# Mutating an antibody Fv against a Chlorobiales monooxygenase

Target, antibiotic biosynthesis monooxygenase from Chlorobiales: MIIRLVKMSFQPQESTRFLSLYKQVHPKILSFPGCVSVELLHEVHDEHAYTTYSLWQNNDALEAYRQSDFFKATWTEVRKMLRSKTLAISYRKVEI

Starting Fv: VH: EVQLVESGAEVKKPGASVKVSCKASGYASDVNFMHWVRQAPGQRLEWMGWIVFKSGNIKYSQKFQDRVTITRDTSASTAYMELSSLRSEDTAIYYCARQEYDITFSSGGVTYKISFYWGQGTLVTVSS VL: QSALTQPASVSGSPGQSITISCTGTSSDVGELDSISWFQQHPGKAPKLMLYDVSKRASGVSSRFSGSKSGNTASLTISGLQAEDEADYYCSSTLELARLVFGGGTKLTVL

The two are predicted to dock like this:
Amino acid sequence: MIIRLVKMSFQPQESTRFLSLYKQVHPKILSFPGCVSVELLHEVHDEHAYTTYSLWQNNDALEAYRQSDFFKATWTEVRKMLRSKTLAISYRKVEI
Amino acid sequence: EVQLVESGAEVKKPGASVKVSCKASGYASDVNFMHWVRQAPGQRLEWMGWIVFKSGNIKYSQKFQDRVTITRDTSASTAYMELSSLRSEDTAIYYCARQEYDITFSSGGVTYKISFYWGQGTLVTVSS
Amino acid sequence: QSALTQPASVSGSPGQSITISCTGTSSDVGELDSISWFQQHPGKAPKLMLYDVSKRASGVSSRFSGSKSGNTASLTISGLQAEDEADYYCSSTLELARLVFGGGTKLTVL
């Protein structure tokens, strides 16, 4: 199981546009082979910062999604809305 | 056009389980969700859960999550809903419903259209 | 609670306009803009009429329109016809992509 976090900081005028885009693309992300879940998190102390929290069966599934034309087209639009560089990190859960 | 055919009506006793099948046929979008929705006589629609046929991703209603199991057989184009520990209150028509997204990429972003196709419904009667 | 509240019944005469409301918390209606409306005739499966508040499903008459204000979504049927007599359900996508239906509204055409 791979946990993927992508923190995005938006220009103030673009946050609503991003939320609209996310609602449109969310069903497609859920339909990718190996996608387990996708959630959008709003940062408590930054009105214009959001993080996608996604779970993938394995790294190959995540990478296939990231290399897709769908992801590339979506990311091209999202990049225009950002005010700063994104932080994207993948994790495995530590079983303790 | 997607067509959904559900399994036939069933009569069950309290404490038993029921498994309803929903076979899909016809051309379908890549992005689709198979929902299960029930309706007791004279009552509202109740959503039970969905499965994404392609990925196998599942979401259950909080009300039913302890008693419902949704599965699919991709080779048979069939989804299944199994409800366990049946009670008289589970007497209802059980629908499968396929929600499809037609997604179009353009220079202005992503646009989509939603379609919904319903099975004929499966009557499950639970009586002592 | 994540309930969507609809009036139990509404009525109108042929040719009139009627509106059916669907009210929830901000997390149910105002947050997601994902409100859909279904029509169900007696003994039949439901039919999708509107999605995303105001978008008409394929083949649905322009007499059916939708809007949202605050935590209330509205389905409006103009030029009411006898065939519009049915039950109408709103639905929304909740947190974690779960779906919820409103209690339904019986529309009677007098």
């Amino acid at each position: 199981m791979i946990i993927r976090l992508v923190k995005m900081s938006f220009q103030p005028q673009e946050s609503t546009r991003f939320l609209s885009l996310y609602k449109q693309v969310h069903p497609k992300i859920l339909s990718f082979p190996g996608c387990v879940s996708v959630e959008l998190l709003h940062e408590v102390h930054d009105e214009h910062a959001y993080t996608t929290y996604s779970l993938w069966q394995n790294n190959d599934a995540l990478e296939a999604y990231r290399q897709s034309d769908f992801f590339k087209a979506t990311w091209t639009e999202v990049r225009k809305m950002l005010r700063s560089k994104t932080l994207a990190i993948s994790y495995r859960k530590v079983e303790i | 056009e997607v067509q959904l055919v559900e399994s036939g009506a069933e009569v069950k006793k309290p404490g038993a389980s029921v498994k309803v099948s929903c076979k899909a046929s016809g051309y379908a979008s890549d992005v689709n969700f198979m929902h299960w929705v029930r309706q007791a006589p004279g009552q509202r629609l109740e959503w039970m859960g969905w499965i994404v046929f392609k990925s196998g991703n599942i979401k259950y209603s909080q009300k039913f999550q302890d008693r419902v199991t949704i599965t699919r057989d991709t080779s048979a184009s069939t989804a299944y809903m199994e409800l366990s520990s049946l009670r008289s209150e589970d007497t209802a028509i059980y629908y499968c419903a396929r929600q499809e997204y037609d997604i179009t990429f353009s220079s202005g972003g992503v646009t989509y259209k939603i379609s919904f196709y319903w099975g004929q419904g499966t009557l499950v009667t639970v009586s002592s | 609670q994540s309930a969507l509240t609809q009036p139990a019944s509404v009525s109108g005469s042929p040719g009139q306009s009627i509106t059916i409301s669907c009210t929830g918390t901000s997390s149910d209606v105002g947050e997601l803009d994902s409100i859909s409306w279904f029509q169900q005739h007696p003994g039949k499966a439901p039919k999708l009429m509107l999605y995303d508040v105001s978008k008409r499903a394929s083949g649905v008459s322009s007499r059916f329109s939708g809007s949202k204000s605050g935590n209330t979504a509205s389905l409006t049927i103009s030029g009411l016809q006898a065939e519009d007599e049915a039950d109408y359900y709103c639905s929304s996508t909740l947190e974690l992509a779960r779906l919820v239906f409103g209690g339904g509204t019986k529309l009677t055409v007098l």

The site comprised a target helix from Leu19 to Ser31, the following loop, a strand from Val36 to Leu40, and a second helix around Phe70. At the start, heavy Val31, Phe33 and Tyr101 gathered around target Pro27, while heavy Phe105 reached Phe70 and Ala73.

Antibody residues are labeled heavy or light and numbered sequentially along each chain; unlabeled residues belong to the target. All structures here were modeled, so every effect on binding is a prediction rather than a measurement.

## Round 1: light Glu95Gln

Light Glu95Gln ranked far better than the start and became the parent sequence. The glutamate in CDR-L3 had no stable contact, whereas glutamine lay against Glu39 and Leu40, hydrogen-bonded to the Leu40 backbone and used its own backbone to bond with His26. Removing a negative charge beside Glu39 while adding a hydrogen-bond donor probably let this loop settle against the strand.

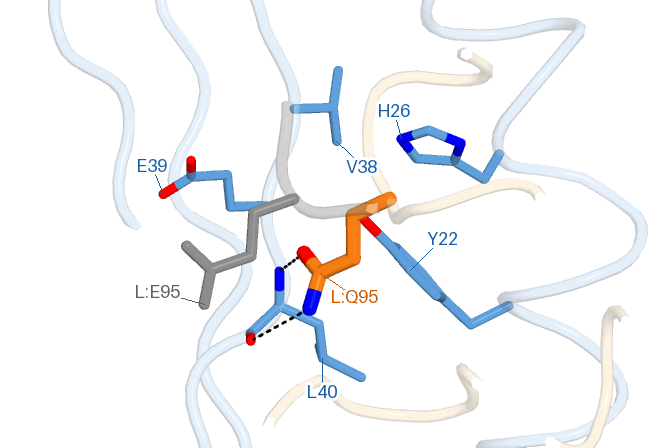
Light Glu95Gln, with the old binder overlaid on the new pose, shows the old side chain in gray, the new in orange, and target Tyr22, His26, Val38, Glu39 and Leu40 in blue. Only one of the repeated predictions is pictured each time, with dashes for its possible hydrogen bonds; only those that persist from model to model count as bonds in the text.

## Round 2: light Ala97Ile

Light Ala97Ile was computed to be unfavorable and was dropped. Alanine in CDR-L3 had grazed Leu30, but isoleucine found no lasting contact and the pose shifted, rearranging the CDR-H2 hydrogen bonds. A side chain that branches so near the backbone may have fitted poorly.

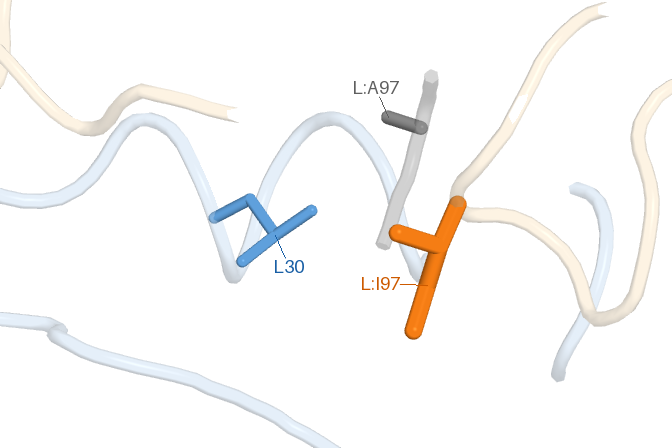
Light Ala97Ile is shown beside target Leu30.

## Round 3: heavy Asp30Thr + heavy Phe33Tyr

The CDR-H1 pair heavy Asp30Thr + heavy Phe33Tyr ranked far worse, so the parent sequence stayed. The aspartate had brushed Lys28 and the phenylalanine had rested on Pro27. The variant could not be placed reliably on the target, leaving its contacts unknown, and neither mutation could be blamed alone.

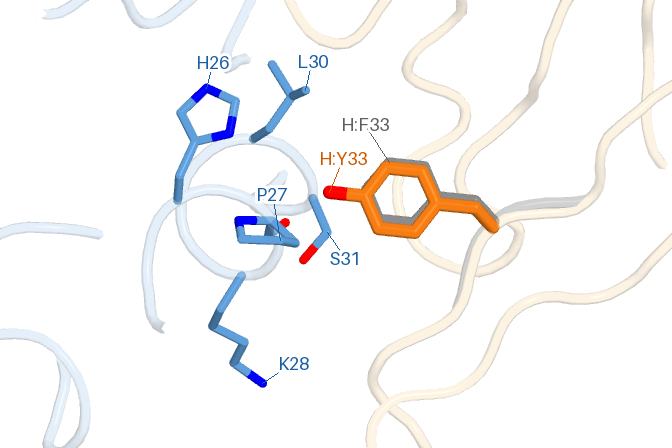
Heavy Phe33Tyr is overlaid on the earlier pose, near target His26, Pro27, Lys28, Leu30 and Ser31.

## Round 4: heavy Val52Leu

Heavy Val52Leu was expected to hurt and was not kept. Valine in CDR-H2 had sat against Ser31, while the longer leucine met Leu30 instead. Heavy Ser55 left Pro33 and heavy Asn57 lost its bond to the Phe32 backbone, suggesting that the extra length disturbed the fit against the target loop.

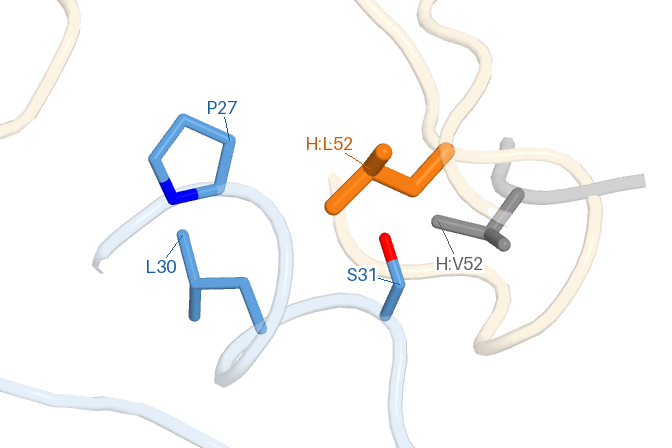
Heavy Val52Leu appears with target Pro27, Leu30 and Ser31.

## Round 5: heavy Tyr112Arg

Heavy Tyr112Arg was computed to be favorable and joined the parent sequence. Tyrosine in CDR-H3 had simply leaned on Gln24. Arginine kept that contact, hydrogen-bonded to the Lys23 backbone and bonded to Gln24 through its own backbone. A long, flexible donor apparently suited this polar stretch of helix. Nearby, heavy Ile103 gained Val25, and the Lys23 salt bridge passed from light Asp52 to light Asp33.

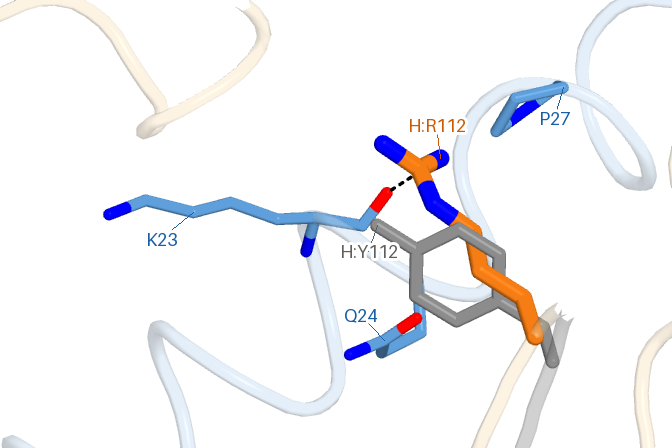
Heavy Tyr112Arg is drawn with target Lys23, Gln24 and Pro27.

## Round 6: light Leu32Met

Light Leu32Met ranked about level with the parent sequence and was not adopted. Neither hydrophobic side chain held a steady contact from this CDR-L1 position, and added packing elsewhere, on Leu30 and Ser37, brought no clear benefit.

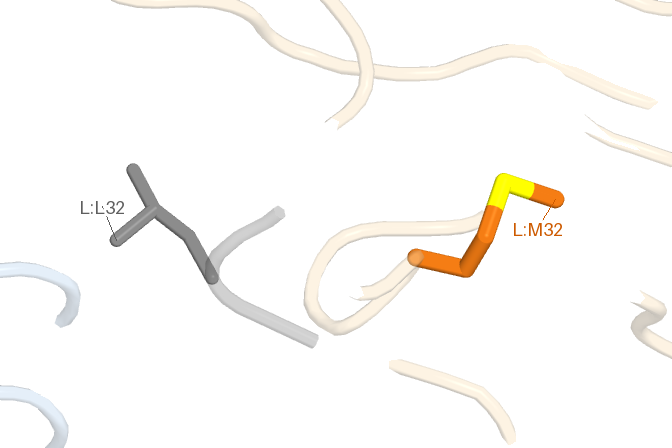
Light Leu32Met is shown with the old binder overlaid on the new pose and no target residue near enough to draw.

## Round 7: heavy Tyr101Phe

Heavy Tyr101Phe was computed to be neutral, and tyrosine stayed. Either CDR-H3 ring rested on Pro27, which suggested that the hydroxyl contributed little.

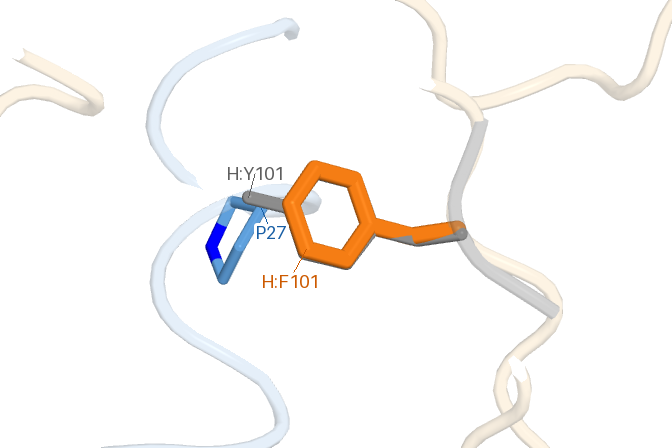
Heavy Tyr101Phe sits beside target Pro27.

## Round 8: heavy Trp50Ile

With heavy Trp50Ile the design ranked worse, and the mutation was discarded. Tryptophan in CDR-H2 had covered Leu30, which the smaller isoleucine did not steadily reach. Heavy Val52 picked up that contact, but heavy Ser55 lost its hold on Ser31 and Pro33. The broad indole probably supported the loop as well as burying the leucine.

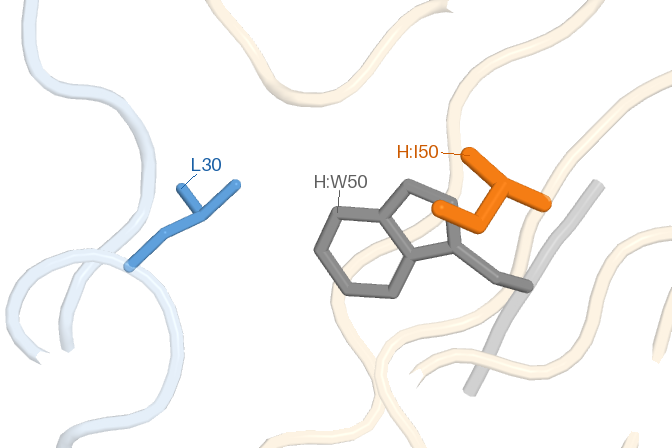
Heavy Trp50Ile is shown with target Leu30.

## Round 9: light Gln95Ile

Light Gln95Ile was expected to hurt, so glutamine remained. Its amide had bonded to the Leu40 backbone, while isoleucine made no stable contact. Like the original glutamate, isoleucine lacks a side-chain donor, a plausible reason why both fared worse than glutamine.

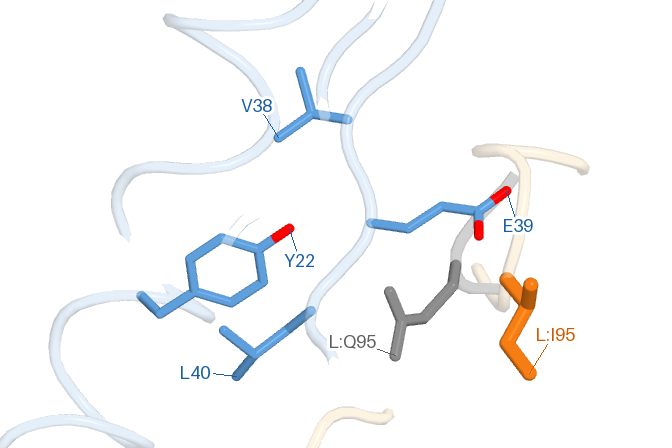
Light Gln95Ile appears near target Tyr22, Val38, Glu39 and Leu40.

## Round 10: light Asp33Asn + light Ala97Leu

Light Asp33Asn + light Ala97Leu ranked better, and both entered the parent sequence. In CDR-L1, asparagine gave up the aspartate's salt bridge and only grazed Lys23. In CDR-L3, leucine nestled against Pro27 and Leu30, where alanine had merely brushed His26 and Leu30. Heavy Phe33 also gained Leu30 and Ser31.

Leucine branches farther out than the isoleucine of round 2 and may have covered this hydrophobic patch more comfortably. Neither mutation was tried alone, however, so the gain belonged to the pair.

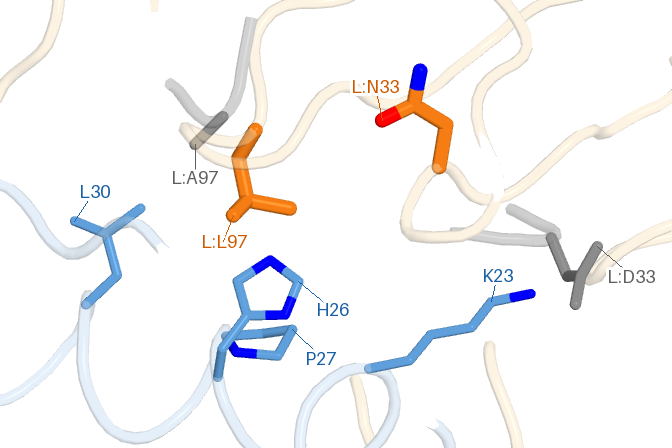
Light Asp33Asn + light Ala97Leu are drawn with target Lys23, His26, Pro27 and Leu30.

## Round 11: heavy Tyr101Phe

Repeated on the updated parent sequence, heavy Tyr101Phe ranked about the same and was left out. Both rings again met Pro27, so the hydroxyl still seemed dispensable.

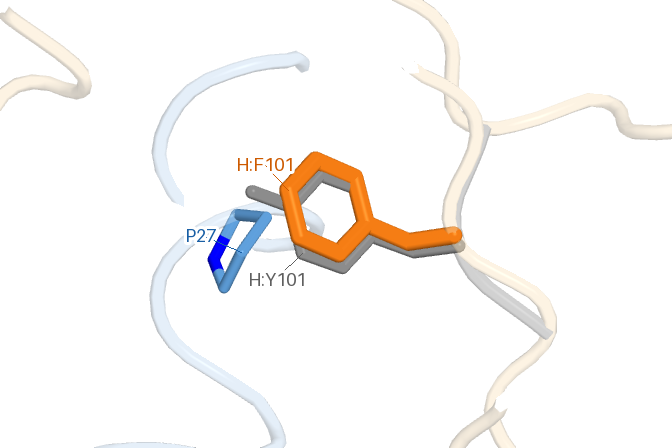
Heavy Tyr101Phe is shown next to target Pro27.

## Round 12: heavy Ser106Arg

Heavy Ser106Arg was expected to make little difference and was not retained. Serine in CDR-H3 had skimmed Glu77. Arginine could in principle pair with that acid, but it formed no persistent target contact.

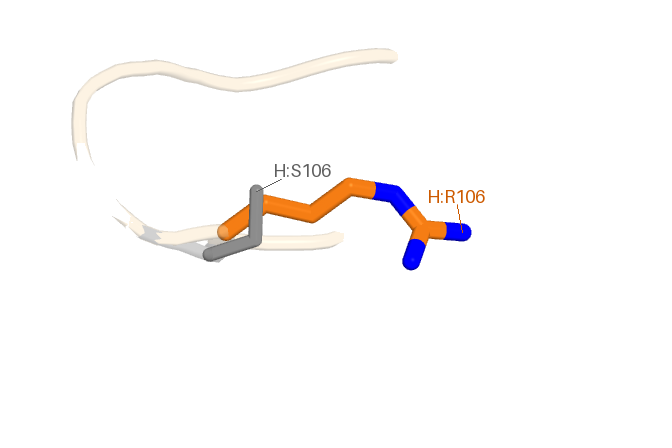
Heavy Ser106Arg has no target residue close enough to be drawn.

## Round 13: heavy Thr111Phe + light Leu32Thr

Heavy Thr111Phe + light Leu32Thr was computed to be strongly unfavorable and was rejected. The CDR-H3 position only grazed Gln24 with either residue. Light Leu32, unengaged in round 6, by now lay against Tyr22, Lys23 and Leu40, whereas threonine barely reached Lys23. The salt bridge from light Asp52 to Lys23, which had returned in the parent sequence, also vanished. Lost hydrophobic packing was a likely contributor, though the pairing prevented firm attribution.

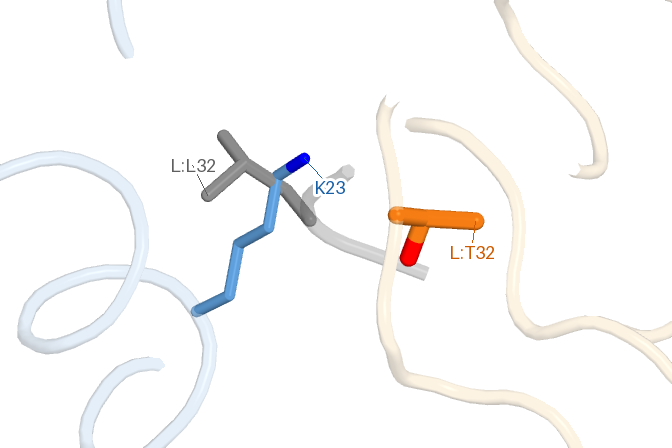
Light Leu32Thr appears by target Lys23, with the old binder overlaid on the new pose.

## Round 14: heavy Arg112Lys + light Glu31Asn

Heavy Arg112Lys + light Glu31Asn ranked far worse, and neither was kept. Lysine preserved the Gln24 contacts but lost arginine's packing and hydrogen bond at Lys23. In CDR-L1, asparagine lost glutamate's faint touch on that same residue. Light Leu32 also left Tyr22 and Leu40, and the light Asp52 salt bridge broke. Positive charge alone may not have replaced the guanidinium group, but the light-chain mutation could also have been responsible.

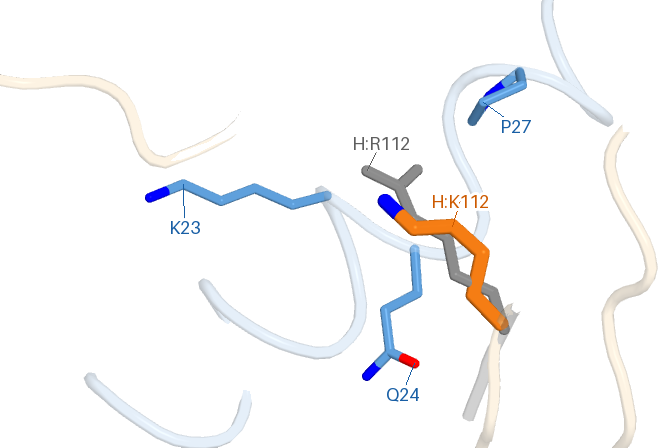
Heavy Arg112Lys is shown with target Lys23, Gln24 and Pro27.

## Round 15: heavy Phe105Tyr

Heavy Phe105Tyr was computed to be roughly neutral, leaving the parent sequence unchanged. Both CDR-H3 rings covered Phe70, Ala73 and Thr74. Tyrosine added a hydrogen bond to Thr74, which perhaps only repaid the cost of taking its hydroxyl out of water.

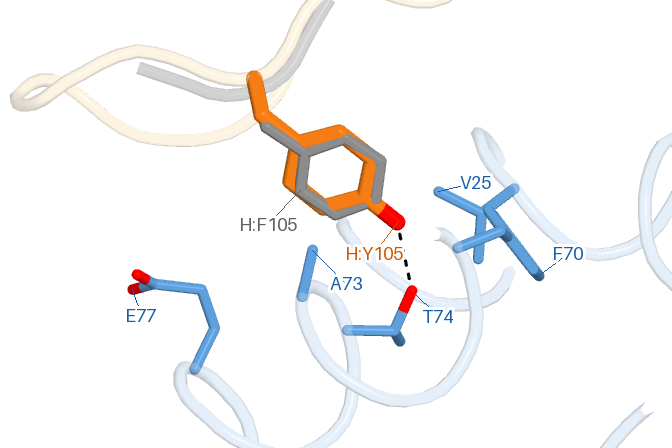
Heavy Phe105Tyr lies among target Val25, Phe70, Ala73, Thr74 and Glu77.

## Round 16: heavy Lys59Tyr

Heavy Lys59Tyr was expected neither to help nor to hurt, and lysine stayed. From CDR-H2, lysine had hydrogen-bonded to the backbone of Val36, a residue that tyrosine only brushed. That bond seemed expendable, although contacts also shifted around Gln24 and light Leu32.

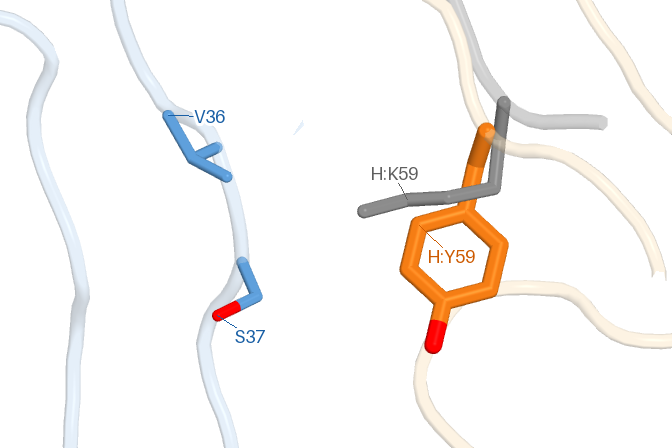
Heavy Lys59Tyr is drawn beside target Val36 and Ser37.

## Round 17: heavy Val110His

Heavy Val110His was expected to hurt substantially and was dropped. Valine in CDR-H3 had rested on Leu21 while its backbone bonded to Gln24. Histidine still met Leu21, but that bond disappeared, as did the one from the heavy Arg112 backbone to Gln24. The larger, more polar ring probably disturbed how the loop lay along the helix.

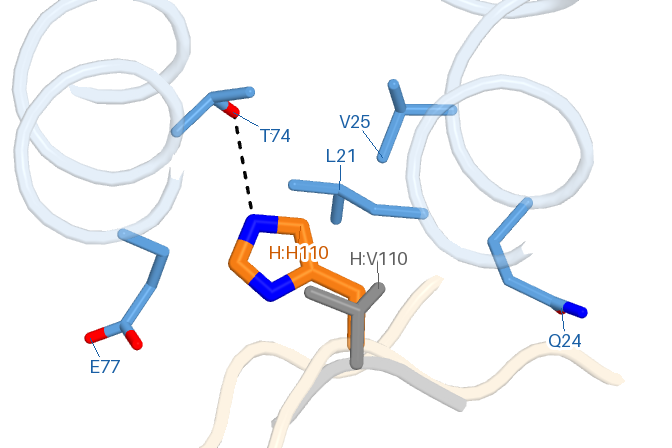
Heavy Val110His appears with target Leu21, Gln24, Val25, Thr74 and Glu77.

## Round 18: heavy Phe105Glu

Heavy Phe105Glu ranked worse, so phenylalanine remained. Close packing against Phe70, Ala73 and Thr74 dwindled to glancing contact, and CDR-H3 also lost its backbone bonds to Gln24 and the heavy Ile103 contact with Val25. Since tyrosine had been tolerated, this largely nonpolar patch seemed to prefer a ring to a carboxylate.

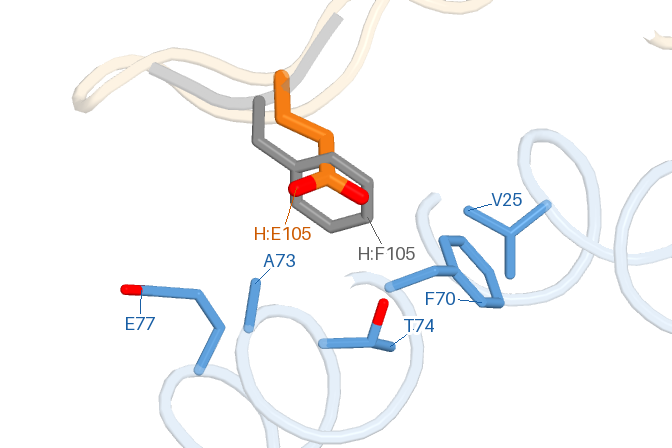
Heavy Phe105Glu is shown among target Val25, Phe70, Ala73, Thr74 and Glu77.

## The resulting design

The best design came from round 10 and carried heavy Tyr112Arg + light Asp33Asn + light Glu95Gln + light Ala97Leu. It ranked far better than the start, with a confidently predicted interface.

Final Fv: VH: EVQLVESGAEVKKPGASVKVSCKASGYASDVNFMHWVRQAPGQRLEWMGWIVFKSGNIKYSQKFQDRVTITRDTSASTAYMELSSLRSEDTAIYYCARQEYDITFSSGGVTRKISFYWGQGTLVTVSS VL: QSALTQPASVSGSPGQSITISCTGTSSDVGELNSISWFQQHPGKAPKLMLYDVSKRASGVSSRFSGSKSGNTASLTISGLQAEDEADYYCSSTLQLLRLVFGGGTKLTVL

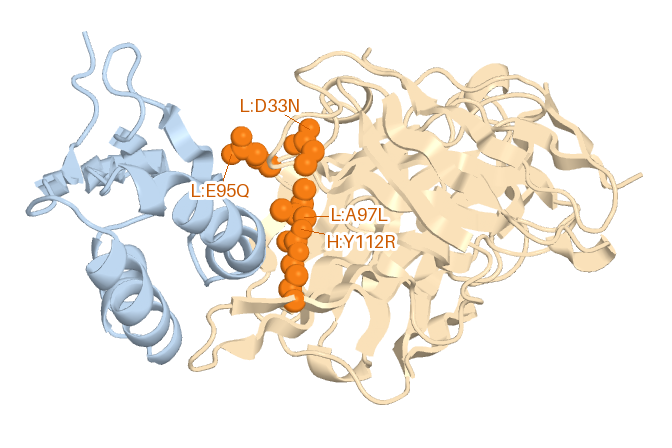
The whole final complex shows the target in pale blue, the binder in pale orange and the mutated side chains as orange spheres.

## What this target wants from a binder

The predictions favored side chains that donate hydrogen bonds to the target backbone: neutral light Gln95 at Leu40, which gave the largest gain, and heavy Arg112 at Lys23. They also favored hydrophobic cover over Pro27 and Leu30, supplied by heavy Phe33, heavy Trp50, either ring at heavy 101, and light Leu97, the last supported only as part of a pair.

Farther out, the models preferred phenylalanine or tyrosine at heavy 105 against the Phe70 helix, and compact valines at heavy 52 and 110, where larger residues disrupted nearby hydrogen bonds. Light Leu32 against Tyr22 and Leu40 also looked worth preserving, on less direct evidence. Heavy 59 and 106 each tolerated the mutation tried.

The predictions argued against glutamate at light 95 or heavy 105, isoleucine at light 95, light 97 or heavy 50, and extra bulk at heavy 52 or 110.